# Shaping a minibinder against a bacterial calcineurin-like phosphoesterase

The starting design was a 67-residue minibinder that lay with its second helix along the target, a bacterial protein containing a calcineurin-like phosphoesterase domain.

Target sequence: MTPTVPEGEVVYAIGDIHGRTDLLSALLALIAQDAARSDHSKKTLVFLGDYVDRGPDSRGVIDMLSRGPLDGSKRIVLKGNHEQFLLDFLNDPGCLDSWCRNGGEPTLASYGVDIDRLERIGARRGWREAFMAALPPTHLRFLESLELTCVVGDYVFVHAGLRPGVPLAAQVADDLLWIRHEFLEAQEPFGKIVVHGHTPGDKPVVRTNRIGIDTGAVFTGCLTALRLANGTRDFLQTDG

Starting binder: MKRKEIIARFSFHVKPEKKIIEETGDSENYPALDDILNVFIQRIENNENLTEEEKKELKEEFKEKVK

The predicted pose of the binder on its target:
């Protein structure tokens, strides 16, 4: 049986963005152009997480995604492990070093947190307060509203993947945000085709049980969307 | 992609991450370096303009640069 999305629907799943507003803008234009070529009763964009960190304009990506679509499409925004780092820091300043090792410093900088000044006056503890003051309420509401999974037709969408042998309803957040080898190497079916990001590669990966679309955009310039319509699958990509 | 361009792009992304590690003194768990390496190892393997010997040499070189 060929995996499908519901008749009349088109789904575009978008991989890890990591602060690249330039790539996100370009990809959304490609998606809009592609969607205009066919009739559909419902258009859904599924963002797979990792909007922040590493790249130069995390604030800009959150701003773009939190404003909602202007074209009547449905938008589903999933949580990546990098959004969890950010949220953990808001609740515990002790998480700063861990977040910075994972590319959090560019995110803070994108919100205007003056790292050099805070270091000079010995106010490293003030980074959380400065970030909270700079974070618009709309961005906070967006980040707190992120979902862990979504299902459309024969597809399940998740940031990292699923633990093999565990039903979807019993999957734990830590696996949904962080899993790698146990999921990537699994041969068994998950009951649905798993569309995921998190582990970057040079090209999309298609297996019988999963489709990986993290093409390392922050490093490669190639941001990937997976297009699903009826039983067909296509990729849209920025020019690396 | 030509050999020199692959090397330049890899170096561009590795240098800032290694600088962060040096400034923090933390020599463990470099997820960004692992991700950069994995992507560029695959870019080398997928490059039709490199010989198998050149691919082997570049992969070894890049692995050393992230240690």
């Amino acid at each position: 049986m060929t995996p499908t999305v519901p008749e009349g629907e088109v789904v575009y799943a978008i991989g890890d963005i990591h602060g690249r507003t330039d790539l996100l803008s370009a990809l959304l234009a490609l998606i809009a152009q592609d969607a205009a070529r066919s009739d559909h009763s419902k258009k859904t964009l599924v963002f797979l997480g990792d909007y922040v960190d590493r790249g130069p304009d995390s604030r800009g990506v959150i701003d773009m995604l939190s404003r909602g679509p202007l074209d009547g499409s449905k938008r589903i925004v999933l949580k990546g492990n990098h959004e969890q780092f950010l949220l953990d820091f808001l609740n515990d300043p002790g998480c700063l070093d861990s977040w910075c090792r994972n590319g959090g410093e560019p995110t803070l900088a994108s919100y205007g947190v003056d790292i050099d000044r805070l270091e000079r006056i010995g106010a490293r503890r003030g980074w959380r307060e400065a970030f909270m003051a700079a974070l618009p309420p709309t961005h906070l509401r967006f980040l707190e509203s992120l979902e862990l999974t979504c299902v459309v037709g024969d597809y399940v969408f998740v940031h990292a993947g699923l633990r093999p042998g565990v039903p979807l309803a019993a999957q734990v957040a830590d696996d949904l945000l962080w899993i790698r080898h146990e999921f990537l190497e699994a041969q068994e079916p998950f009951g649905k085709i798993v569309v995921h990001g998190h582990t970057p590669g040079d090209k999309p990966v298609v297996r019988t049980n999963r489709i990986g679309i993290d093409t390392g955009a922050v490093f490669t310039g190639c941001l990937t969307a997976l297009r699903l319509a009826n039983g067909t699958r296509d990729f849209l990509q920025t020019d690396g | 992609m030509k050999r020199k361009e692959i090397i330049a792009r890899f170096s561009f992304h590795v240098k800032p991450e290694k600088k962060i590690i040096e400034e923090t003194g933390d020599s463990e768990n470099y997820p960004a370096l692992d991700d950069i390496l994995n992507v560029f190892i695959q870019r080398i393997e997928n490059n039709e303009n490199l010989t198998e010997e050149e691919k082997k040499e570049l992969k070894e070189e890049f692995k050393e640069k992230v240690k």

Every structure and outcome here was computed, and none was checked by experiment.

On the binder's second helix, Asp35 formed salt bridges with target Arg54 and Arg180. Binder Asn38, Val39, Gln42, Arg43 and Asn46 followed the target loop from Pro200 to Lys203, while His13 and Ile36 rested against target Phe219. In the binder's connecting loop, Asp26 paired with target Arg101.

Each candidate was compared with the best design so far, the reference.

## His13Phe/Tyr30Ser/Ala32Tyr

His13Phe/Tyr30Ser/Ala32Tyr was predicted to improve binding. Binder Ala32 had only grazed target Arg54, whereas tyrosine packed against both Arg54 and Phe219. Binder Phe13 gave up histidine's backbone hydrogen bond but stayed against Phe219, which Val39 now also reached. Position 30 made no lasting contact either way. Fuller packing around Phe219 probably helped, and this candidate became the reference.

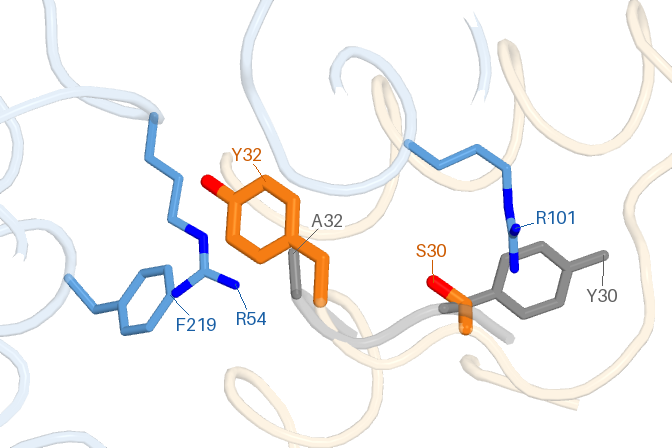
Ala32Tyr and Tyr30Ser are shown with target Arg54, Arg101 and Phe219, with old side chains gray, new ones orange and target residues blue. Each close-up shows one of several predicted models, with close polar atoms joined by dashes; the discussion ignores those that don't recur across predictions.

## Glu17Asp/Tyr32Gln/Gln42Lys/Arg43Lys

With Glu17Asp/Tyr32Gln/Gln42Lys/Arg43Lys, the modelled interaction got much weaker. The binder could not be placed reliably, so there were no new contacts to read. Losing the ring that had covered target Arg54 and Phe219 was one plausible cause.

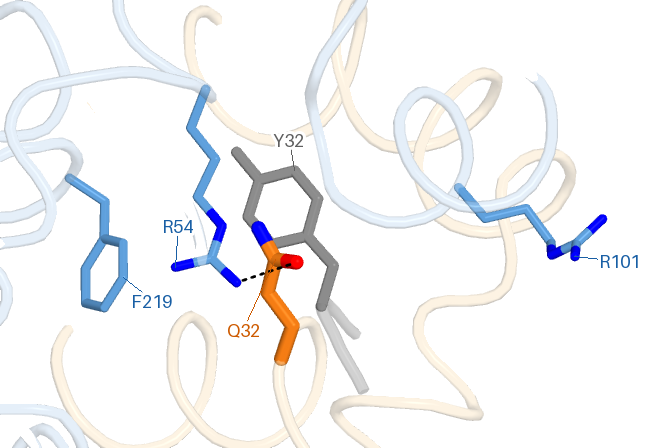
Tyr32Gln is shown with target Arg54, Arg101 and Phe219.

## Tyr32Phe/Phe40Leu/Gln42Ser

Tyr32Phe/Phe40Leu/Gln42Ser came out far behind in the prediction. The pose shifted, and the binder's ring at 32 left target Phe219 for Asn102 and Gly103, while keeping Arg54. Binder Asp26 lost its salt bridge to target Arg101, and Leu40 made no lasting contact, although Ser42 preserved glutamine's interactions. No single mutation could be blamed.

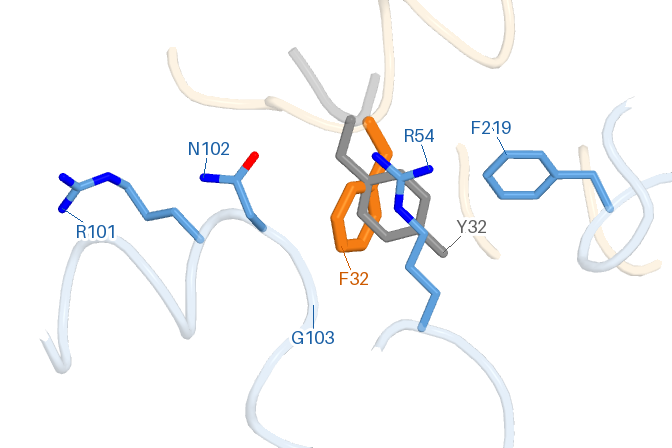
Tyr32Phe is shown with target Arg54, Arg101, Asn102, Gly103 and Phe219.

## Asn29Gly/Pro31Glu

The prediction put Asn29Gly/Pro31Glu behind the reference. Binder Pro31 had only brushed target Asn102, and glutamate gained a salt bridge to Arg180, while Gly29 lost a faint touch on Arg101. These contacts did not explain the setback.

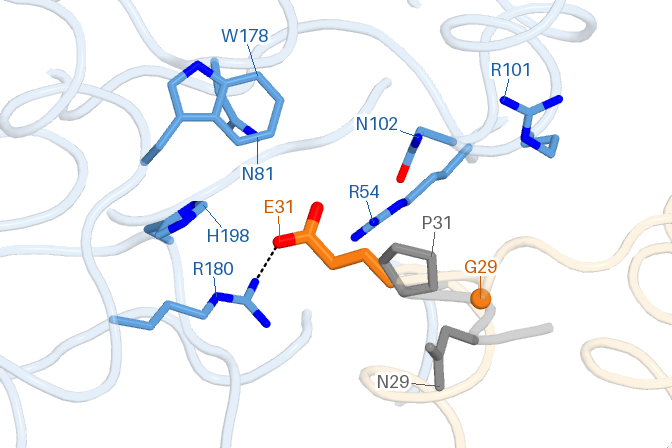
Pro31Glu and Asn29Gly are shown with target Arg54, Arg101, Asn102 and Arg180.

## Arg9Gln/Glu17Asp/Phe40Tyr

Arg9Gln/Glu17Asp/Phe40Tyr was predicted to impair binding. The new hydroxyl of binder Tyr40 allowed a hydrogen bond to the backbone of target Phe219, but positions 9 and 17 lost their glancing contacts with target Thr220 and Arg101. Burying a hydroxyl means stripping away its water, so the added bond may have bought little.

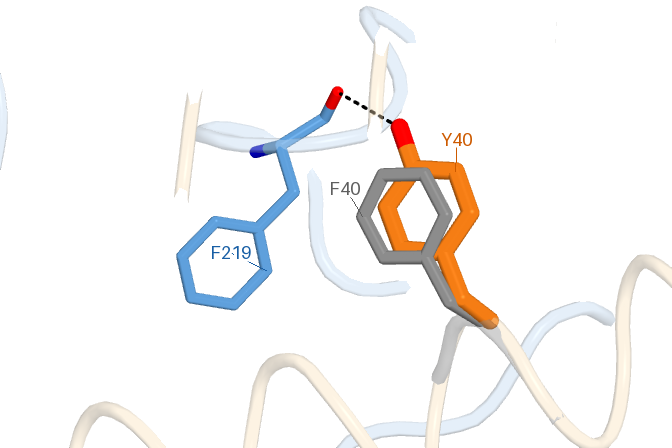
Phe40Tyr is shown with target Phe219.

## Glu23Lys/Thr24Tyr/Asn29Gly/Pro31Glu

The modelled interaction got stronger with Glu23Lys/Thr24Tyr/Asn29Gly/Pro31Glu. The binder's first helix, previously almost idle at 23 and 24, engaged a new patch. Lys23 formed salt bridges with target Glu105 and Glu119. Tyr24 packed against target Asp97, Cys100, Glu105 and Arg124, hydrogen-bonding to Glu105 and, through its own backbone, to Arg101.

Binder Glu31 now paired with target Arg54 and Arg180 and hydrogen-bonded to Asn81 and His82, although binder Asp26 let go of Arg101. Because Asn29Gly/Pro31Glu alone had fallen behind, the difference lay with Lys23 and Tyr24 as a pair. All four mutations entered the reference.

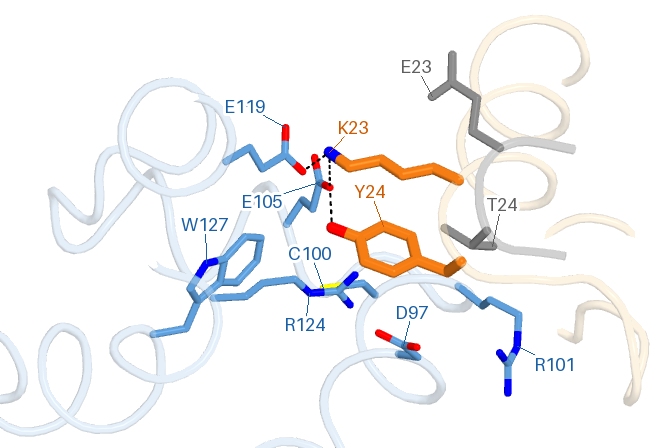
Thr24Tyr and Glu23Lys are shown with target Asp97, Cys100, Arg101, Glu105, Glu119 and Arg124, with the old binder laid onto the new pose.

## Phe13Gln/Lys23Tyr/Asp34Asn/Val39Ile

Phe13Gln/Lys23Tyr/Asp34Asn/Val39Ile was predicted to destabilize the complex severely, and no trustworthy pose emerged. It removed the binder's positive charge facing target Glu105 and Glu119, put a polar group beside Phe219, and enlarged the side chain against Pro200 and Gly201. Any of these could have contributed.

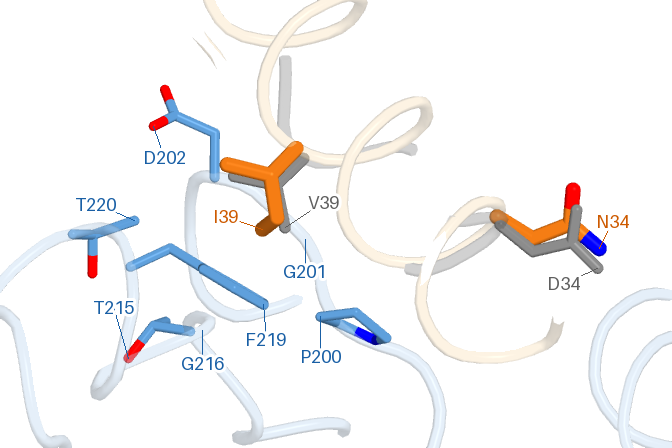
Val39Ile and Asp34Asn are shown with target Pro200, Gly201, Asp202 and Phe219.

## Glu31Ala/Tyr32Phe/Val39Ile/Gln42Asn

For Glu31Ala/Tyr32Phe/Val39Ile/Gln42Asn, the modelled interaction got weaker. Binder Ala31 could not keep glutamate's salt bridges, and the shorter Asn42 lost the hydrogen bond to target Asp202's backbone. Phe32 kept tyrosine's partners. Ile39 touched more of the target than valine had, but the pose moved and binder Asn46 lost its own bond to Asp202, suggesting a less snug fit along that loop.

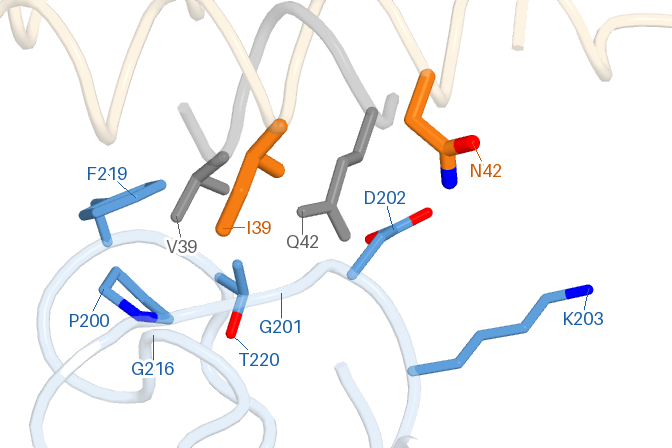
Val39Ile and Gln42Asn are shown with target Pro200, Gly201, Asp202 and Phe219.

## Glu17Gln/Ile36Arg

Glu17Gln/Ile36Arg fell far behind in the prediction. Binder Gln17 lost only faint contacts, and Arg36 still lay against target Phe219, so the contacts alone explained little. A long, charged side chain probably suited this hydrophobic spot poorly.

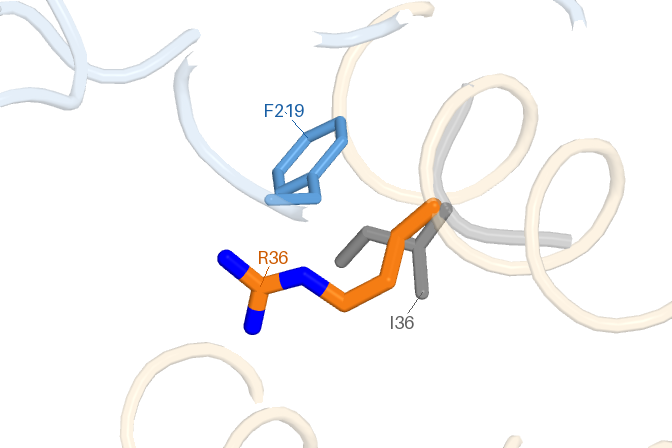
Ile36Arg is shown with target Phe219.

## Phe13Val/Gly29Ile/Tyr32Phe/Arg43Lys

Phe13Val/Gly29Ile/Tyr32Phe/Arg43Lys left predicted binding essentially unchanged. Binder Val13 still met target Phe219, Phe32 kept tyrosine's partners and added Val218, and Lys43 retained the salt bridge to Asp202. Ile29 stayed off the target, while binder Glu31 and Asp35 lost their pairing with target Arg54. Preserving the chemistry at 13, 32 and 43 seemed tolerable here, but the reference stayed.

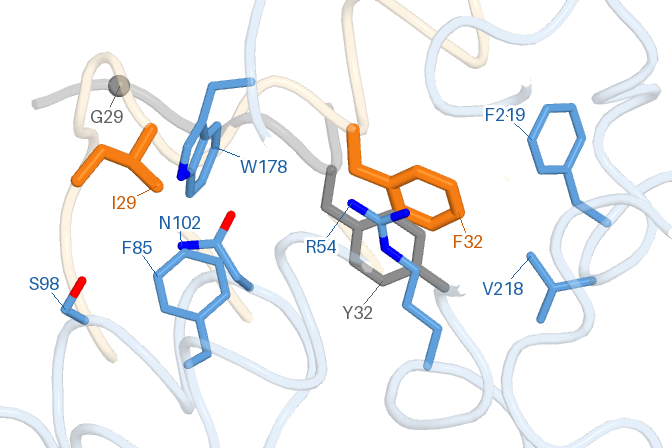
Tyr32Phe and Gly29Ile are shown with target Arg54, Val218 and Phe219.

## Ile20Tyr/Tyr32Gln/Asn38Tyr/Val39Ser

Ile20Tyr/Tyr32Gln/Asn38Tyr/Val39Ser was predicted to impair binding sharply. As before with Gln32, the binder found no dependable placement. Polar side chains replaced the ring and the valine that had flanked target Phe219, which probably hurt, though the added bulk at 20 and 38 could also have interfered.

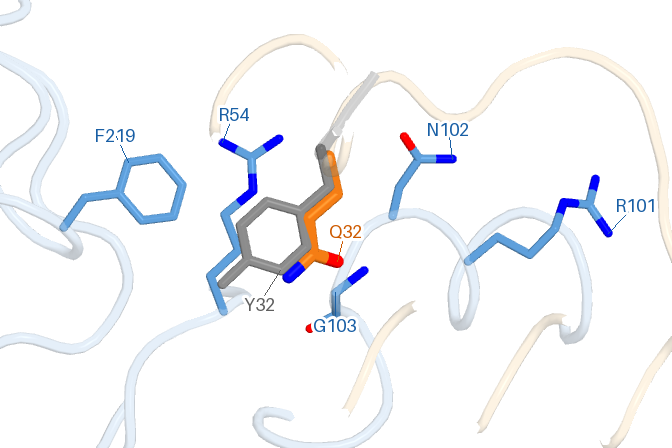
Tyr32Gln is shown with target Arg54, Arg101 and Phe219.

## Glu31Trp/Arg43Pro

Glu31Trp/Arg43Pro made the modelled interaction far weaker. Binder Trp31 packed against target Trp178 and Arg180 but had no charge to pair with the arginines. Pro43 still touched target Asp202 without a salt bridge, and binder Asn46 lost its hydrogen bond there. Proline cannot donate a backbone hydrogen bond, so it may also have strained the helix.

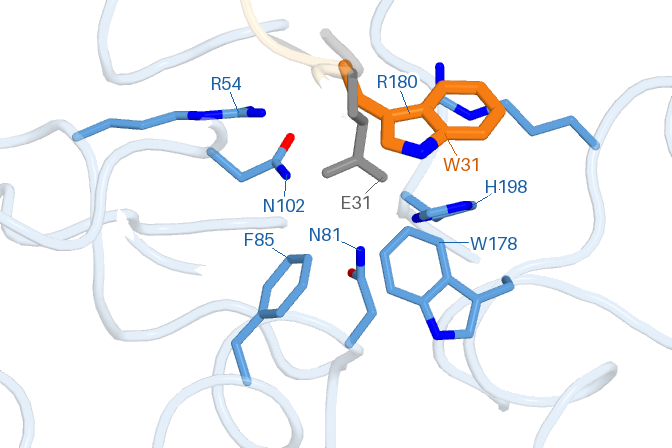
Glu31Trp is shown with target Arg54, Asn102, Trp178 and Arg180.

## Glu17Asp/Tyr24Phe/Asp35Glu

Though chemically conservative, Glu17Asp/Tyr24Phe/Asp35Glu came out far behind in the prediction. Without the hydroxyl, binder Phe24 lost the hydrogen bond to target Glu105 and the packing against Asp97, Glu105 and Arg124. Binder Glu35 kept aspartate's salt bridges, but neighboring Glu31 lost target Arg54 and Asn81, and Asp17 made no lasting contact. The hydroxyl looked valuable, although it was never removed alone.

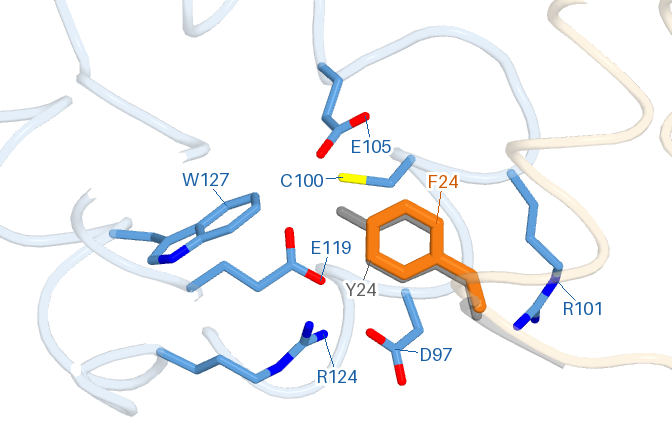
Tyr24Phe is shown with target Asp97, Cys100, Arg101, Glu105 and Arg124.

## Tyr32Gly/Ile36Thr/Asn38Met

A large predicted destabilization followed Tyr32Gly/Ile36Thr/Asn38Met. Binder Gly32 and Thr36 scarcely reached target Phe219, which tyrosine and isoleucine had covered. Met38 traded a hydrogen bond to target Pro200's backbone for packing against Arg180 and Thr199. That apparently could not replace the lost hydrophobic cover, and glycine may also have loosened the helix.

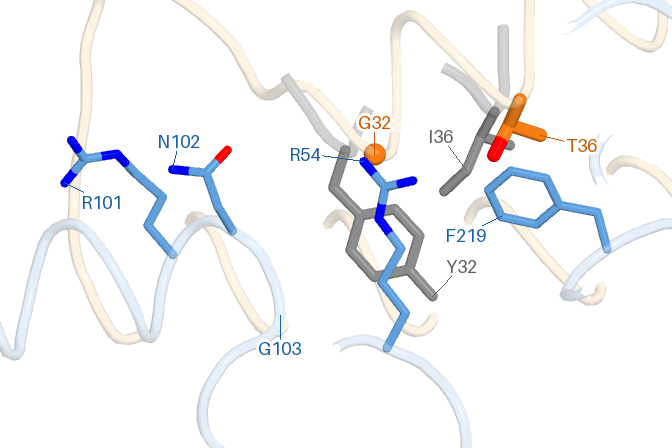
Tyr32Gly and Ile36Thr are shown with target Arg54 and Phe219.

## Ile20Pro/Glu31Asp/Ile36Tyr/Arg43Lys

Ile20Pro/Glu31Asp/Ile36Tyr/Arg43Lys was predicted to impair binding greatly. Binder Asp31 paired with target Arg180 but missed Arg54, while Lys43 kept arginine's contacts. Tyr36 met target Phe219, but binder Phe13 lost it, perhaps through crowding. Pro20 may have distorted the first helix, where Lys23 lost target Glu119 and Tyr24 lost Asp97. New hydrogen bonds from the binder's loop did not compensate.

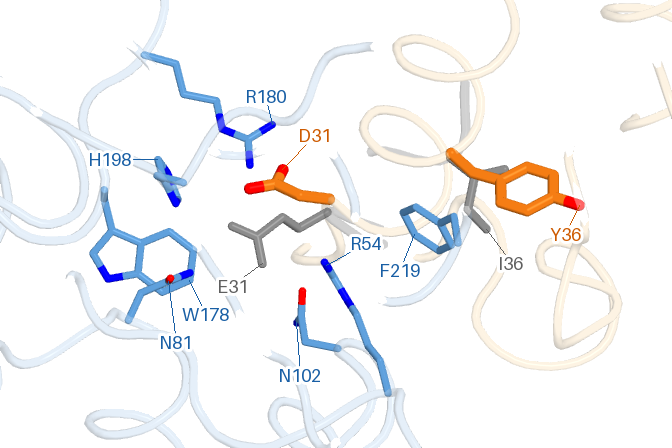
Glu31Asp and Ile36Tyr are shown with target Arg54, Asn102, Arg180 and Phe219.

## Asp34Glu/Ile36Val

With Asp34Glu/Ile36Val, the prediction hardly moved. Binder Glu34 reached target Arg180 for a salt bridge that aspartate had not made. Val36 kept isoleucine's contact with target Phe219, though binder Val39 lost its own. A compact hydrophobic residue seemed sufficient at 36, and the reference was retained.

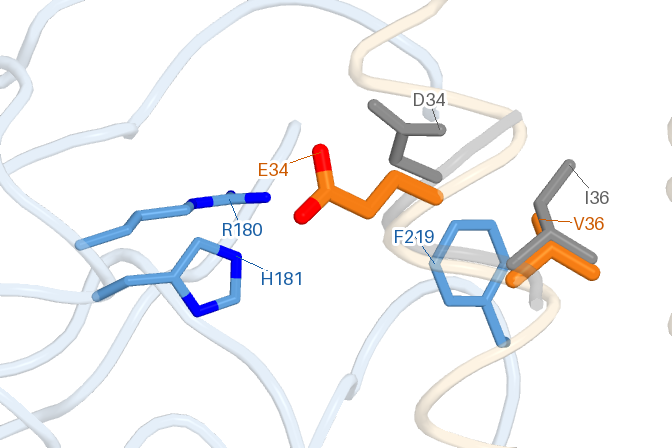
Ile36Val and Asp34Glu are shown with target Arg180 and Phe219.

## Glu17Ala/Ser27Gly

Glu17Ala/Ser27Gly was predicted to stabilize the complex, although neither new residue made lasting contact with the target. Binder Ile20 and Ser30 now packed against target Arg101, and Ser30 hydrogen-bonded to its backbone, while binder Glu31 lost target Arg54 and Asn81. The benefit was probably indirect, since alanine favors helices and glycine lets loops turn more freely. This became the reference.

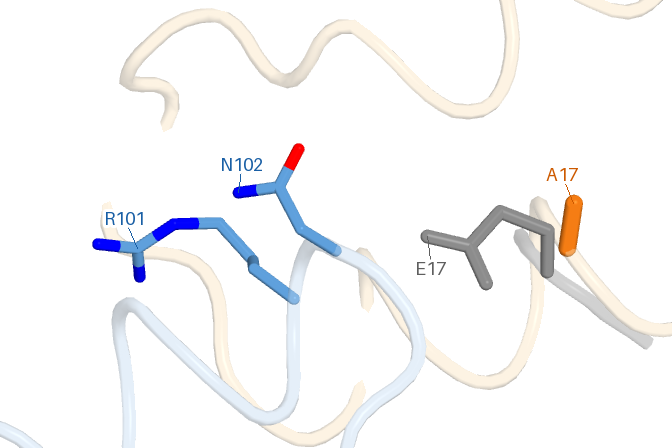
Glu17Ala is shown with target Arg101 and Asn102.

## Phe13Leu/Ile36Phe/Val39Ile

The modelled interaction weakened greatly with Phe13Leu/Ile36Phe/Val39Ile. Binder Phe36 lay against target Phe219, but Leu13 only skimmed it, and Ile39 extended to target Gly216 and Thr220. As with Tyr36, a ring at 36 coincided with position 13 losing its hold, which again suggested crowding.

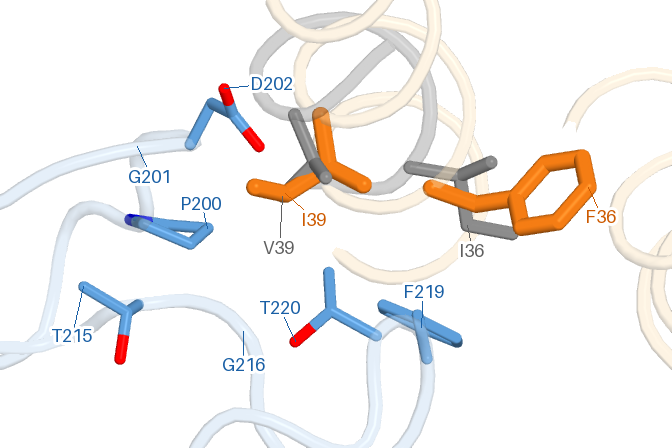
Val39Ile and Ile36Phe are shown with target Pro200, Gly201, Gly216, Phe219 and Thr220.

## The final design and what the target wants

The best design was the Glu17Ala/Ser27Gly candidate, which also carried His13Phe/Tyr30Ser/Ala32Tyr and Glu23Lys/Thr24Tyr/Asn29Gly/Pro31Glu. It came out far ahead of the start in the prediction, with a confidently modelled interface.

Final binder: MKRKEIIARFSFFVKPAKKIIEKYGDGEGSEYLDDILNVFIQRIENNENLTEEEKKELKEEFKEKVK

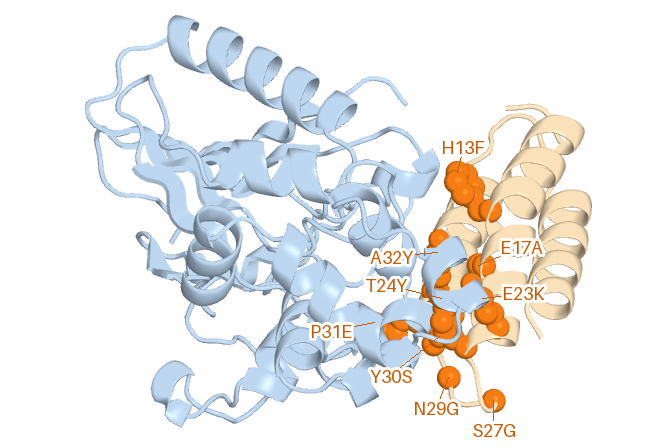
The final complex is shown with the target pale blue, the binder pale orange and side chains that differ from the start as orange spheres.

Since mutations came in groups, the lessons for single positions remained inferences. Around target Phe219, the predictions favored an aromatic ring at binder position 32, also covering Arg54, with a hydrophobic residue at 13 and a compact isoleucine or valine at 36. Against target Pro200 and Gly201 they favored Val39, and every candidate with isoleucine there fell behind.

Around that core, they favored matched charges: binder Asp35 facing target Arg54 and Arg180, Glu31 facing Arg180, and a positive residue at 43 facing Asp202, flanked by hydrogen bonds from Gln42 and Asn46. On the first helix, they favored Lys23 and Tyr24 together against the patch around target Glu105, with binder Ile20 and Ser30 resting on Arg101.

The predictions argued against losing the ring at 32, placing polar or bulky residues at 36, removing the hydroxyl at 24, and introducing proline at 20 or 43. Added contacts often failed to improve predicted binding, especially when established ones were lost in exchange.